Design review of a minibinder against Cordyceps cutinase

The target is a cutinase from Cordyceps.

Target sequence: MKKFNTIPFLLAAVFALDGYCDSAQNTCSGLSRPVAVSAEFSTGGCREIILLFTRGTLEPRNLGLVVGRELSRSLKERYGEATVATEGVEYPAVEETNLLPGGGDPAGVAELTRLIVNSTAECPGSKIIVSGYSQGAAITHRAVEKLPFNTMEKLTAVVTFGDTRNKQDNGTIPNFPTNKTLVICNQADAVCNGTLDILAAHMDYDRRVPEALCFISKQIQGY

Starting binder sequence: MDKKFQKYLDEYNQNMELLAKSKGDKEKRRELMQYIYALAVKMQKIMLKLLQKAKKNNPEYKEEAEEAEDIFEEVTEDYFEARKKSGKE

Co-folded model of the target and the binder:
Amino acid sequence: MKKFNTIPFLLAAVFALDGYCDSAQNTCSGLSRPVAVSAEFSTGGCREIILLFTRGTLEPRNLGLVVGRELSRSLKERYGEATVATEGVEYPAVEETNLLPGGGDPAGVAELTRLIVNSTAECPGSKIIVSGYSQGAAITHRAVEKLPFNTMEKLTAVVTFGDTRNKQDNGTIPNFPTNKTLVICNQADAVCNGTLDILAAHMDYDRRVPEALCFISKQIQGY
Amino acid sequence: MDKKFQKYLDEYNQNMELLAKSKGDKEKRRELMQYIYALAVKMQKIMLKLLQKAKKNNPEYKEEAEEAEDIFEEVTEDYFEARKKSGKE
């Protein structure tokens, strides 16, 4: 079963350690590297903090390259690796589903919805963070907006990056409290203004992770 | 390896080399990035088909699907890095 669909978790952890920057003679971040594939809630159950992350178009499964790996790494650095469970949403991440009504792949919307419902029901003491980049942000909008109220209120925070539905949804996640929402859009990222024009600013979100972490920390504490 | 996947990978690599030689030519770089993106999209579709075949318990496709996935990860890492460095287009 796991052999057909994923790289073993132990190998991914080894890759995270290999992120150390010895070859550059530069002090790089990191005794831990961003992990590419993570299904820690599905395979390990509840942790104190659960990150459900949806990657963007063309990104490799399941956390992608632009921001998901760094967001997960930074949460684990702040709170401890055993405290945080990261789950990447499995969906194809193909280009053409950006053009659908709602801006995202219905398979991704269904899978994210399933993960939200299961994590909030199974883990009532957990802080649930939902986050998405590019098409994954649109998927986040569509999944969260349709949640039953009692499930929706259990979410701690929703954070989007390079949000392809930011303009269309007026800087919000429909039906979700704005004080639990953070939309991160680089000034020069045209997708945040209602286009699908992919510019360099659309790839530059690692540097915005400290802002996301600050917001998430406040929400965890109950701000 | 799937023959179309290998063909697109060969074209991808050739165009990445052309991209490396095109510094300062903004229009040529934009055209190359568009074509490289289209090749990556085609490779992704083949990779996803191989993964689906491997999932249906076809062990002859498991090794091929894993290899395609590893290659595609490198392709996309290079593409996203190049796009970030190239600026707008």
């Amino acid at each position: 079963m796991k052999k057909f669909n994923t790289i073993p978790f132990l190998l991914a952890a080894v890759f995270a350690l290999d992120g150390y920057c010895d070859s550059a003679q530069n002090t790089c971040s990191g005794l831990s590297r961003p992990v590419a594939v993570s299904a820690e809630f599905s395979t390990g159950g509840c942790r104190e903090i659960i990150l459900l992350f949806t990657r963007g178009t063309l990104e490799p499964r399941n956390l992608g390259l632009v921001v998901g790996r760094e967001l997960s790494r930074s949460l684990k650095e702040r709170y401890g690796e055993a405290t945080v469970a990261t789950e990447g949403v499995e969906y194809p991440a193909v280009e053409e589903t950006n053009l659908l009504p709602g801006g995202g792949d219905p398979a991704g919307v269904a899978e994210l919805t399933r993960l939200i419902v299961n994590s909030t029901a199974e883990c009532p003491g957990s802080k649930i963070i939902v986050s998405g980049y590019s098409q994954g942000a649109a998927i986040t909008h569509r999944a969260v907006e349709k949640l039953p109220f009692n499930t929706m209120e259990k979410l701690t925070a929703v954070v989007t990056f390079g949000d392809t539905r930011n303009k269309q949804d007026n800087g919000t996640i429909p039906n979700f409290p704005t004080n639990k929402t953070l939309v991160i859009c680089n000034q020069a990222d045209a997708v945040c203004n209602g286009t699908l024009d992919i510019l360099a600013a659309h790839m530059d979100y690692d540097r915005r992770v400290p802002e996301a972490l600050c917001f998430i920390s406040k929400q965890i504490q109950g701000y | 390896m799937d023959k179309k996947f290998q063909k697109y990978l060969d074209e991808y690599n050739q165009n990445m080399e052309l991209l490396a030689k095109s510094k300062g030519d903004k229009e040529k770089r934009r055209e190359l990035m568009q074509y490289i993106y289209a090749l990556a999209v085609k490779m992704q579709k083949i990779m996803l088909k191989l993964l689906q075949k491997a999932k249906k318990n076809n062990p002859e496709y498991k090794e091929e699907a894993e290899e395609a996935e590893d290659i595609f990860e490198e392709v996309t890492e290079d593409y996203f890095e190049a796009r970030k460095k190239s600026g707008k287009e």

All structures and effects on binding described here are calls made by computation, not measurements.

The first mutant, A40D/T76V, is predicted to destabilize the complex severely. A40, on binder helix 2, rests against target L58, while T76, on helix 3, only grazes target L58, P60 and L65. The mutant has no reliable placement on the target. Forcing a carboxylate against a leucine is the likelier problem, though the two substitutions are not separated. The starting sequence remains the working design.

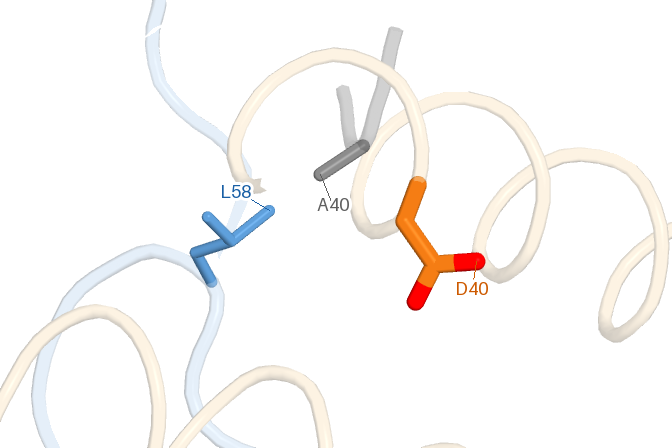
A40D near target L58, with the mutant overlaid on the earlier pose, the old side chain in gray, the new one in orange and target residues in blue. Each close-up shows one of several predicted models, with close polar atoms joined by dashes; the text follows the consensus of the predictions, so the two can differ.

K84Y ranks far worse. On helix 3, K84 lies along target M203 and D204 and forms a salt bridge with D204. Tyrosine trades that flexible, charged chain for a bulky neutral ring, and no dependable pose emerges. Either the lost charge or the added bulk could be responsible, and lysine stays.

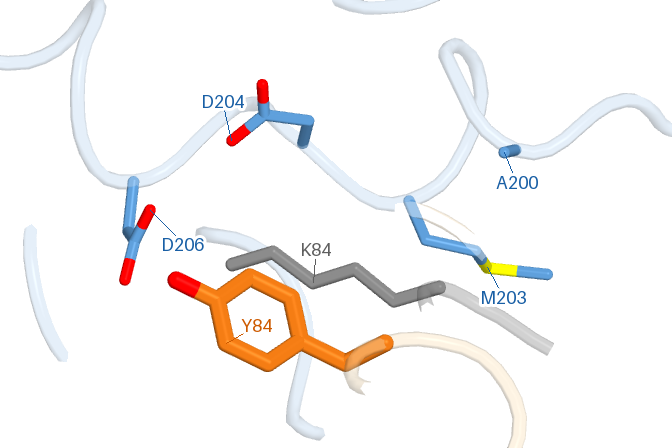
K84Y with target A200, M203, D204 and D206.

For K62F/F80M, the predicted effect is strongly negative. Both sites are on helix 3, where K62 has no lasting contact with the target but F80 nestles among target L58, E59, L65, V66 and M203. Methionine is hydrophobic too, yet lacks the broad, rigid face that may fill this mostly nonpolar site. With the binding mode uncertain and K62F also present, that explanation is tentative. Neither substitution is kept.

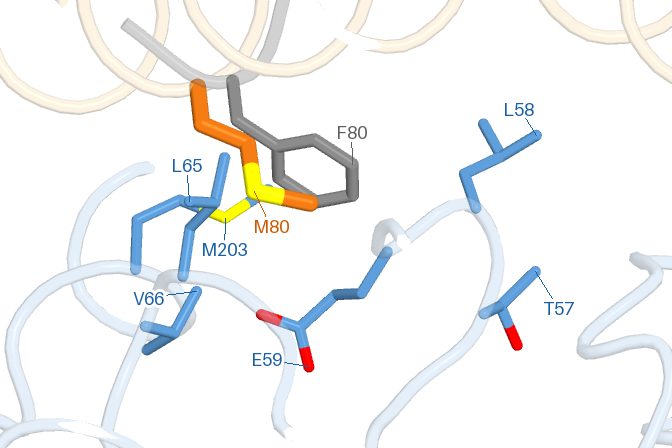
F80M with target T57, L58, E59, L65, V66 and M203.

K45Q/K55R also ranks far below the working design. On helix 2, K45 forms a salt bridge with target E96, whereas K55 makes no consistent contact. The mutant cannot be placed with confidence. Glutamine's inability to form that ion pair is a plausible cause, although K55R may contribute, and both lysines are retained.

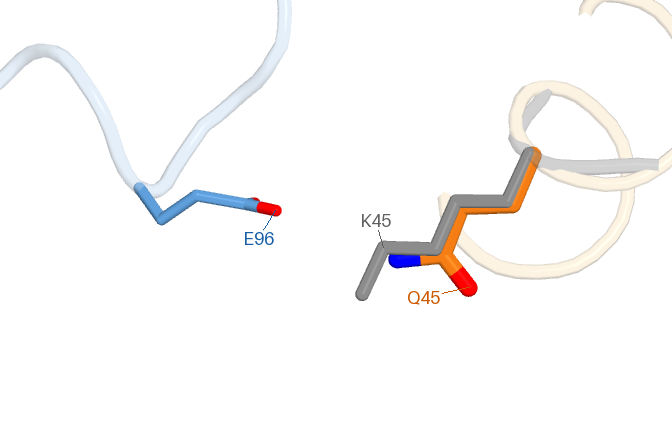
K45Q near target E96, with the mutant overlaid on the earlier pose.

F72Y/E74A is predicted to stabilize the complex. On helix 3, the ring at 72 keeps its contact with target L58, and the new hydroxyl can account for an added hydrogen bond to the L58 backbone. Position 74 stays clear of the target, though alanine may favor the helix. The hydrogen bond is an appealing explanation, but the gain belongs to the pair, and both substitutions enter the working design.

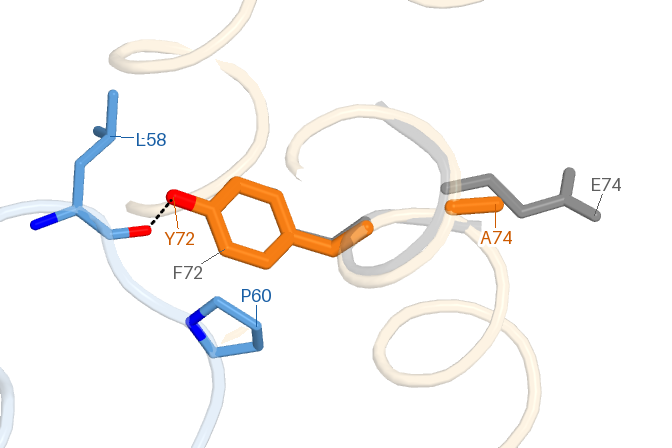
F72Y/E74A with target L58 and P60.

With F80W, the predicted effect is large and negative. Tryptophan keeps the phenylalanine's neighbors, reaches target P60 and hydrogen bonds to the backbone of target L58, but the binder shifts. Binder T76 now meets target P60, and binder K84 reaches target L65 and V66. Meanwhile binder E69 leaves target R61, and binder E73 loses both target P60 and its salt bridge to target R69. The larger ring seems to fit only by disturbing the rest of helix 3, so F80 stays.

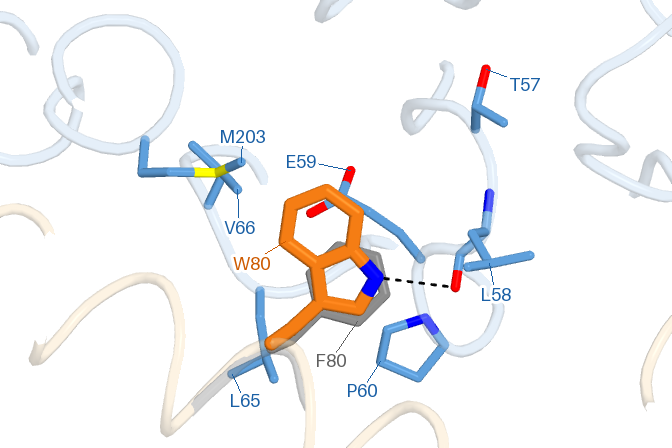
F80W with target T57, L58, E59, P60, L65, V66 and M203, the old binder overlaid on the new pose.

Y72F/T76I ranks about level with the working design. Position 72 gives up its hydrogen bond but still touches target L58, and isoleucine at 76 makes firmer contact with target L58 and L65 than threonine does. Binder R83 picks up target L199, while binder E69 loses target R61 and binder E77 loses its salt bridge to target R69. Added hydrophobic packing may offset the polar losses, but the mutant is not adopted.

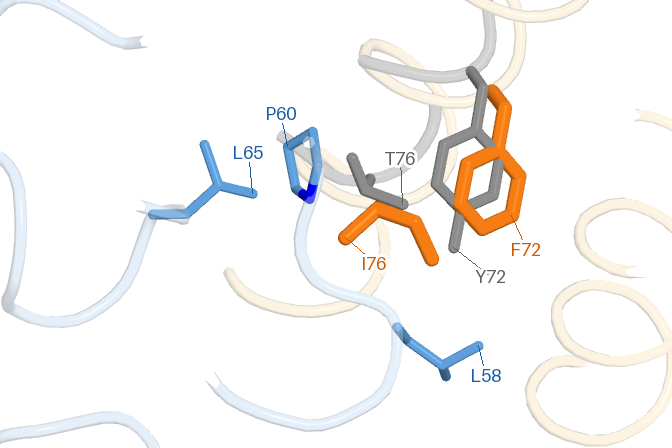
Y72F/T76I with target L58, P60 and L65.

E69L is predicted to destabilize the complex. On helix 3, the glutamate lies against target R61. In the mutant the pose changes: the leucine meets target A16 and Y20, and binder L9, Y12 and A74 gather around target F4. The salt bridges from binder E73 to target R69 and from binder K84 to target D204 disappear. An exposed leucine may favor a competing hydrophobic patch, and the glutamate is kept.

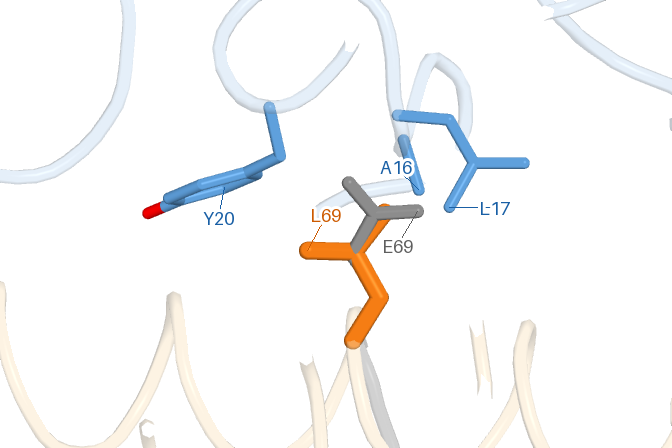
E69L with target A16, L17 and Y20, the old binder overlaid on the new pose.

Y72V ranks much worse. Valine makes no sustained contact with the target, so both the packing and the hydrogen bond at target L58 go. Binder T76 leans onto that leucine, but binder Y37 loses its hydrogen bond to target E95, binder E69 leaves target R61, and binder E73 loses its salt bridge to target R69. Since phenylalanine is tolerated alongside T76I, the ring's reach probably matters more than the hydroxyl. Y72 stays.

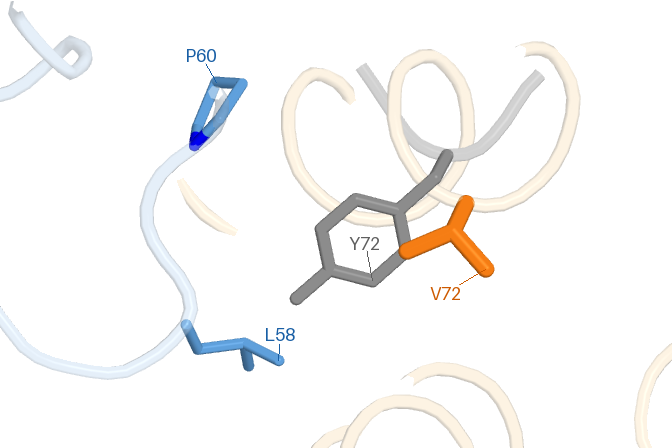
Y72V with target L58 and P60.

The predicted effect of L48V/E77D is sharply negative. L48, on helix 2, just brushes target P92 and V94, while E77, on helix 3, touches target L65 and pairs with target R69. No credible pose remains. Both replacements are shorter and less suited to a helix, so lost reach or weaker helices could be at fault. Neither can be singled out, and neither is carried forward.

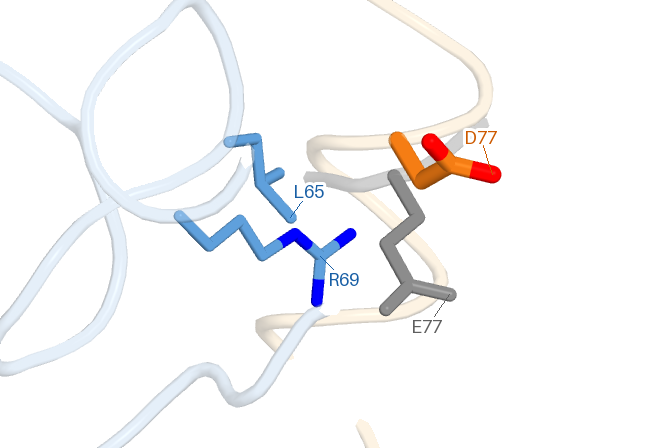
E77D with target L65 and R69.

E69Q/E73L leaves the ranking essentially unchanged. Glutamine at 69 retains only a faint contact with target R61, and leucine at 73 still sits against target P60 but cannot form a salt bridge with target R69. That ion pair thus appears dispensable here, perhaps because leucine suits the nonpolar proline ring. The working design keeps both glutamates.

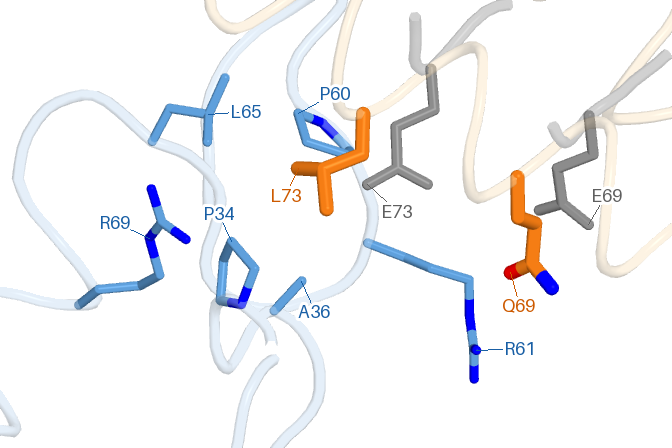
E69Q/E73L with target P34, A36, P60, R61, L65 and R69.

Q44K is predicted to be strongly destabilizing. From helix 2, Q44 contacts target L58 and hydrogen bonds to the backbone of target P92 and A93. With lysine, the binder finds no well-defined position. A neutral amide can both donate and accept hydrogen bonds, whereas lysine only donates and would bring a charge beside a leucine, which may explain the loss. Q44 is retained.

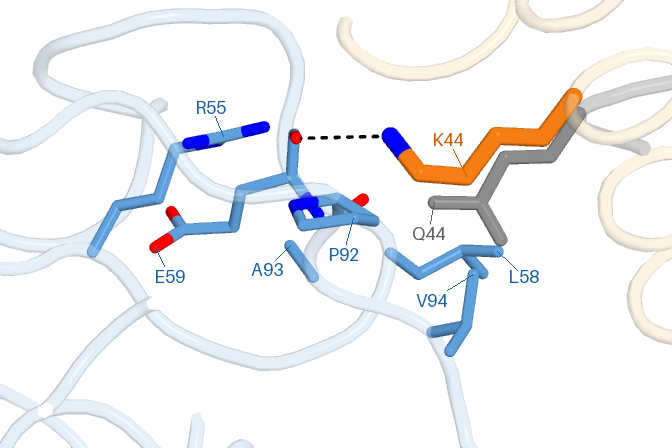
Q44K with target R55, L58, E59, P92, A93 and V94.

K84Q ranks far worse than the working design. Glutamine still touches target M203 and adds a hydrogen bond to its backbone, but loses target D204. The salt bridge between binder E77 and target R69 also goes. Because both neutral replacements at 84 fare badly despite their different sizes, the positive charge is probably what matters, and lysine stays.

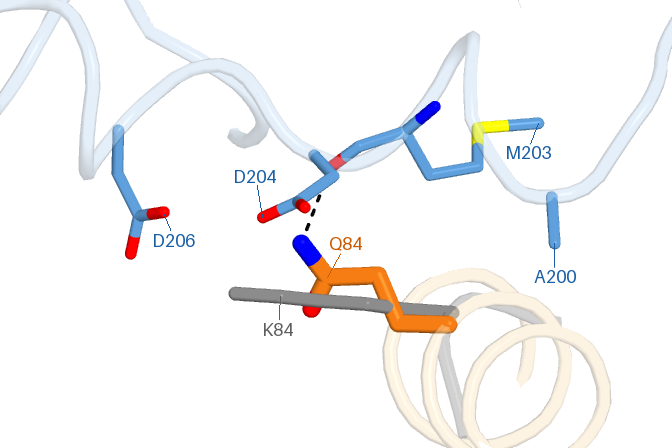
K84Q with target A200, M203, D204 and D206.

For E69I/F80Y, the predicted effect is heavily negative. The mutant places a hydrophobe where the glutamate meets target R61 and adds a hydroxyl to the ring lying among target L58, L65, V66 and M203. Its pose is too uncertain to interpret. Either substitution could hurt, given the earlier results at these positions and the cost of burying a hydroxyl. Both are dropped.

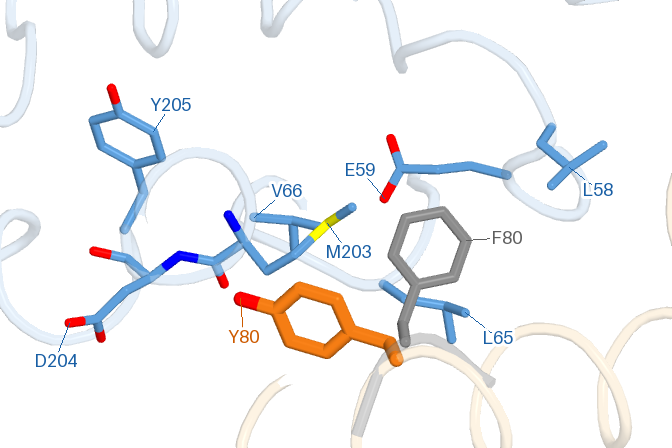
F80Y with target L58, E59, L65, V66, M203, D204 and Y205, the mutant overlaid on the earlier pose.

E81T/R83E is predicted to destabilize the complex greatly. On helix 3, E81 has no regular target partner, while R83 hydrogen bonds to the backbone of target I198 and lies against target M203. The mutant yields no trustworthy pose. Glutamate is shorter than arginine and cannot donate to a backbone carbonyl, a likely cause, though threonine may also weaken the helix. The working design is unchanged.

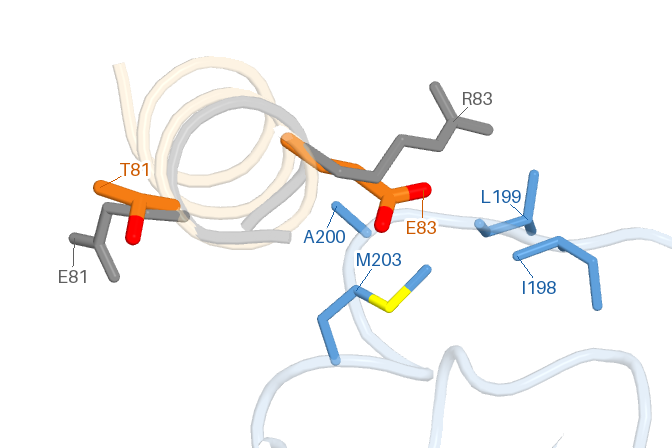
E81T/R83E with target I198, L199, A200 and M203, the mutant overlaid on the earlier pose.

N13K ranks better. Position 13 is on helix 1, and neither asparagine nor lysine makes a persistent contact with the target, so the contacts do not explain the gain. Lysine's greater helix propensity or its charge may help indirectly. The substitution joins the working design.

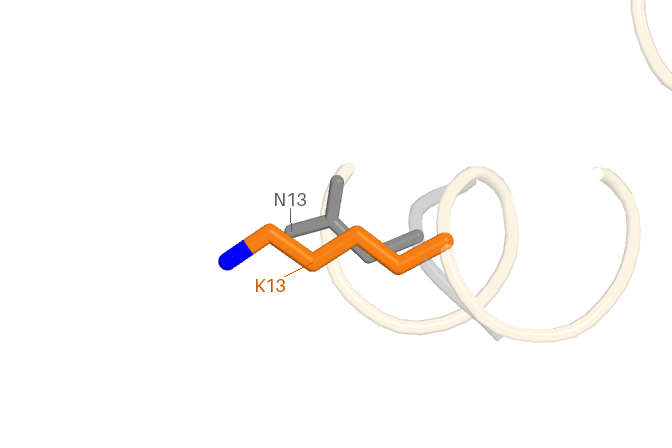
N13K, with no target residue close enough to be drawn.

The best design overall carries N13K/F72Y/E74A. It ranks far better than the start, and its interface is predicted with confidence.

Final binder sequence: MDKKFQKYLDEYKQNMELLAKSKGDKEKRRELMQYIYALAVKMQKIMLKLLQKAKKNNPEYKEEAEEAEDIYEAVTEDYFEARKKSGKE

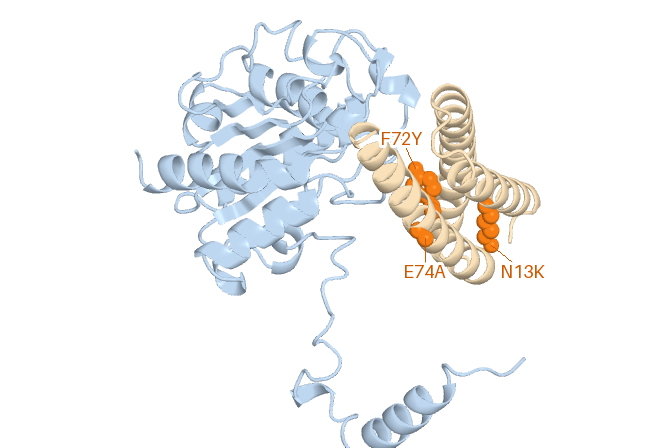
The final complex, with the target in pale blue, the binder in pale orange and the side chains that differ from the start as orange spheres.

The predictions favor a binder whose helices 2 and 3 surround target L58. Binder Y37, Q44, Y72 and F80 all touch it, with Y37 also hydrogen bonding to target E95. Phenylalanine is the preferred residue at 80, against target L65, V66 and M203. Position 72 favors an aromatic ring, and 44 a neutral amide that reaches the backbone of target P92 and A93.

Around this core, the predictions favor a positive charge at binder 84, which pairs with target D204 and D206 in the final model. They also support keeping binder K45 opposite target E96 and binder R83 beside the backbone of target I198, although both are changed only in double mutants. Position 69 is best left polar, and its glutamate forms a salt bridge with target R61 in the final model. Positions 73 and 76 accept hydrophobes in the pairs tried.

The substitutions to avoid, on these predictions, are a larger ring at 80, a small side chain at 72, lysine at 44, a neutral residue at 84 and leucine at 69. Aspartate at 40 or 77 and methionine or tyrosine at 80 are suspect on less direct evidence.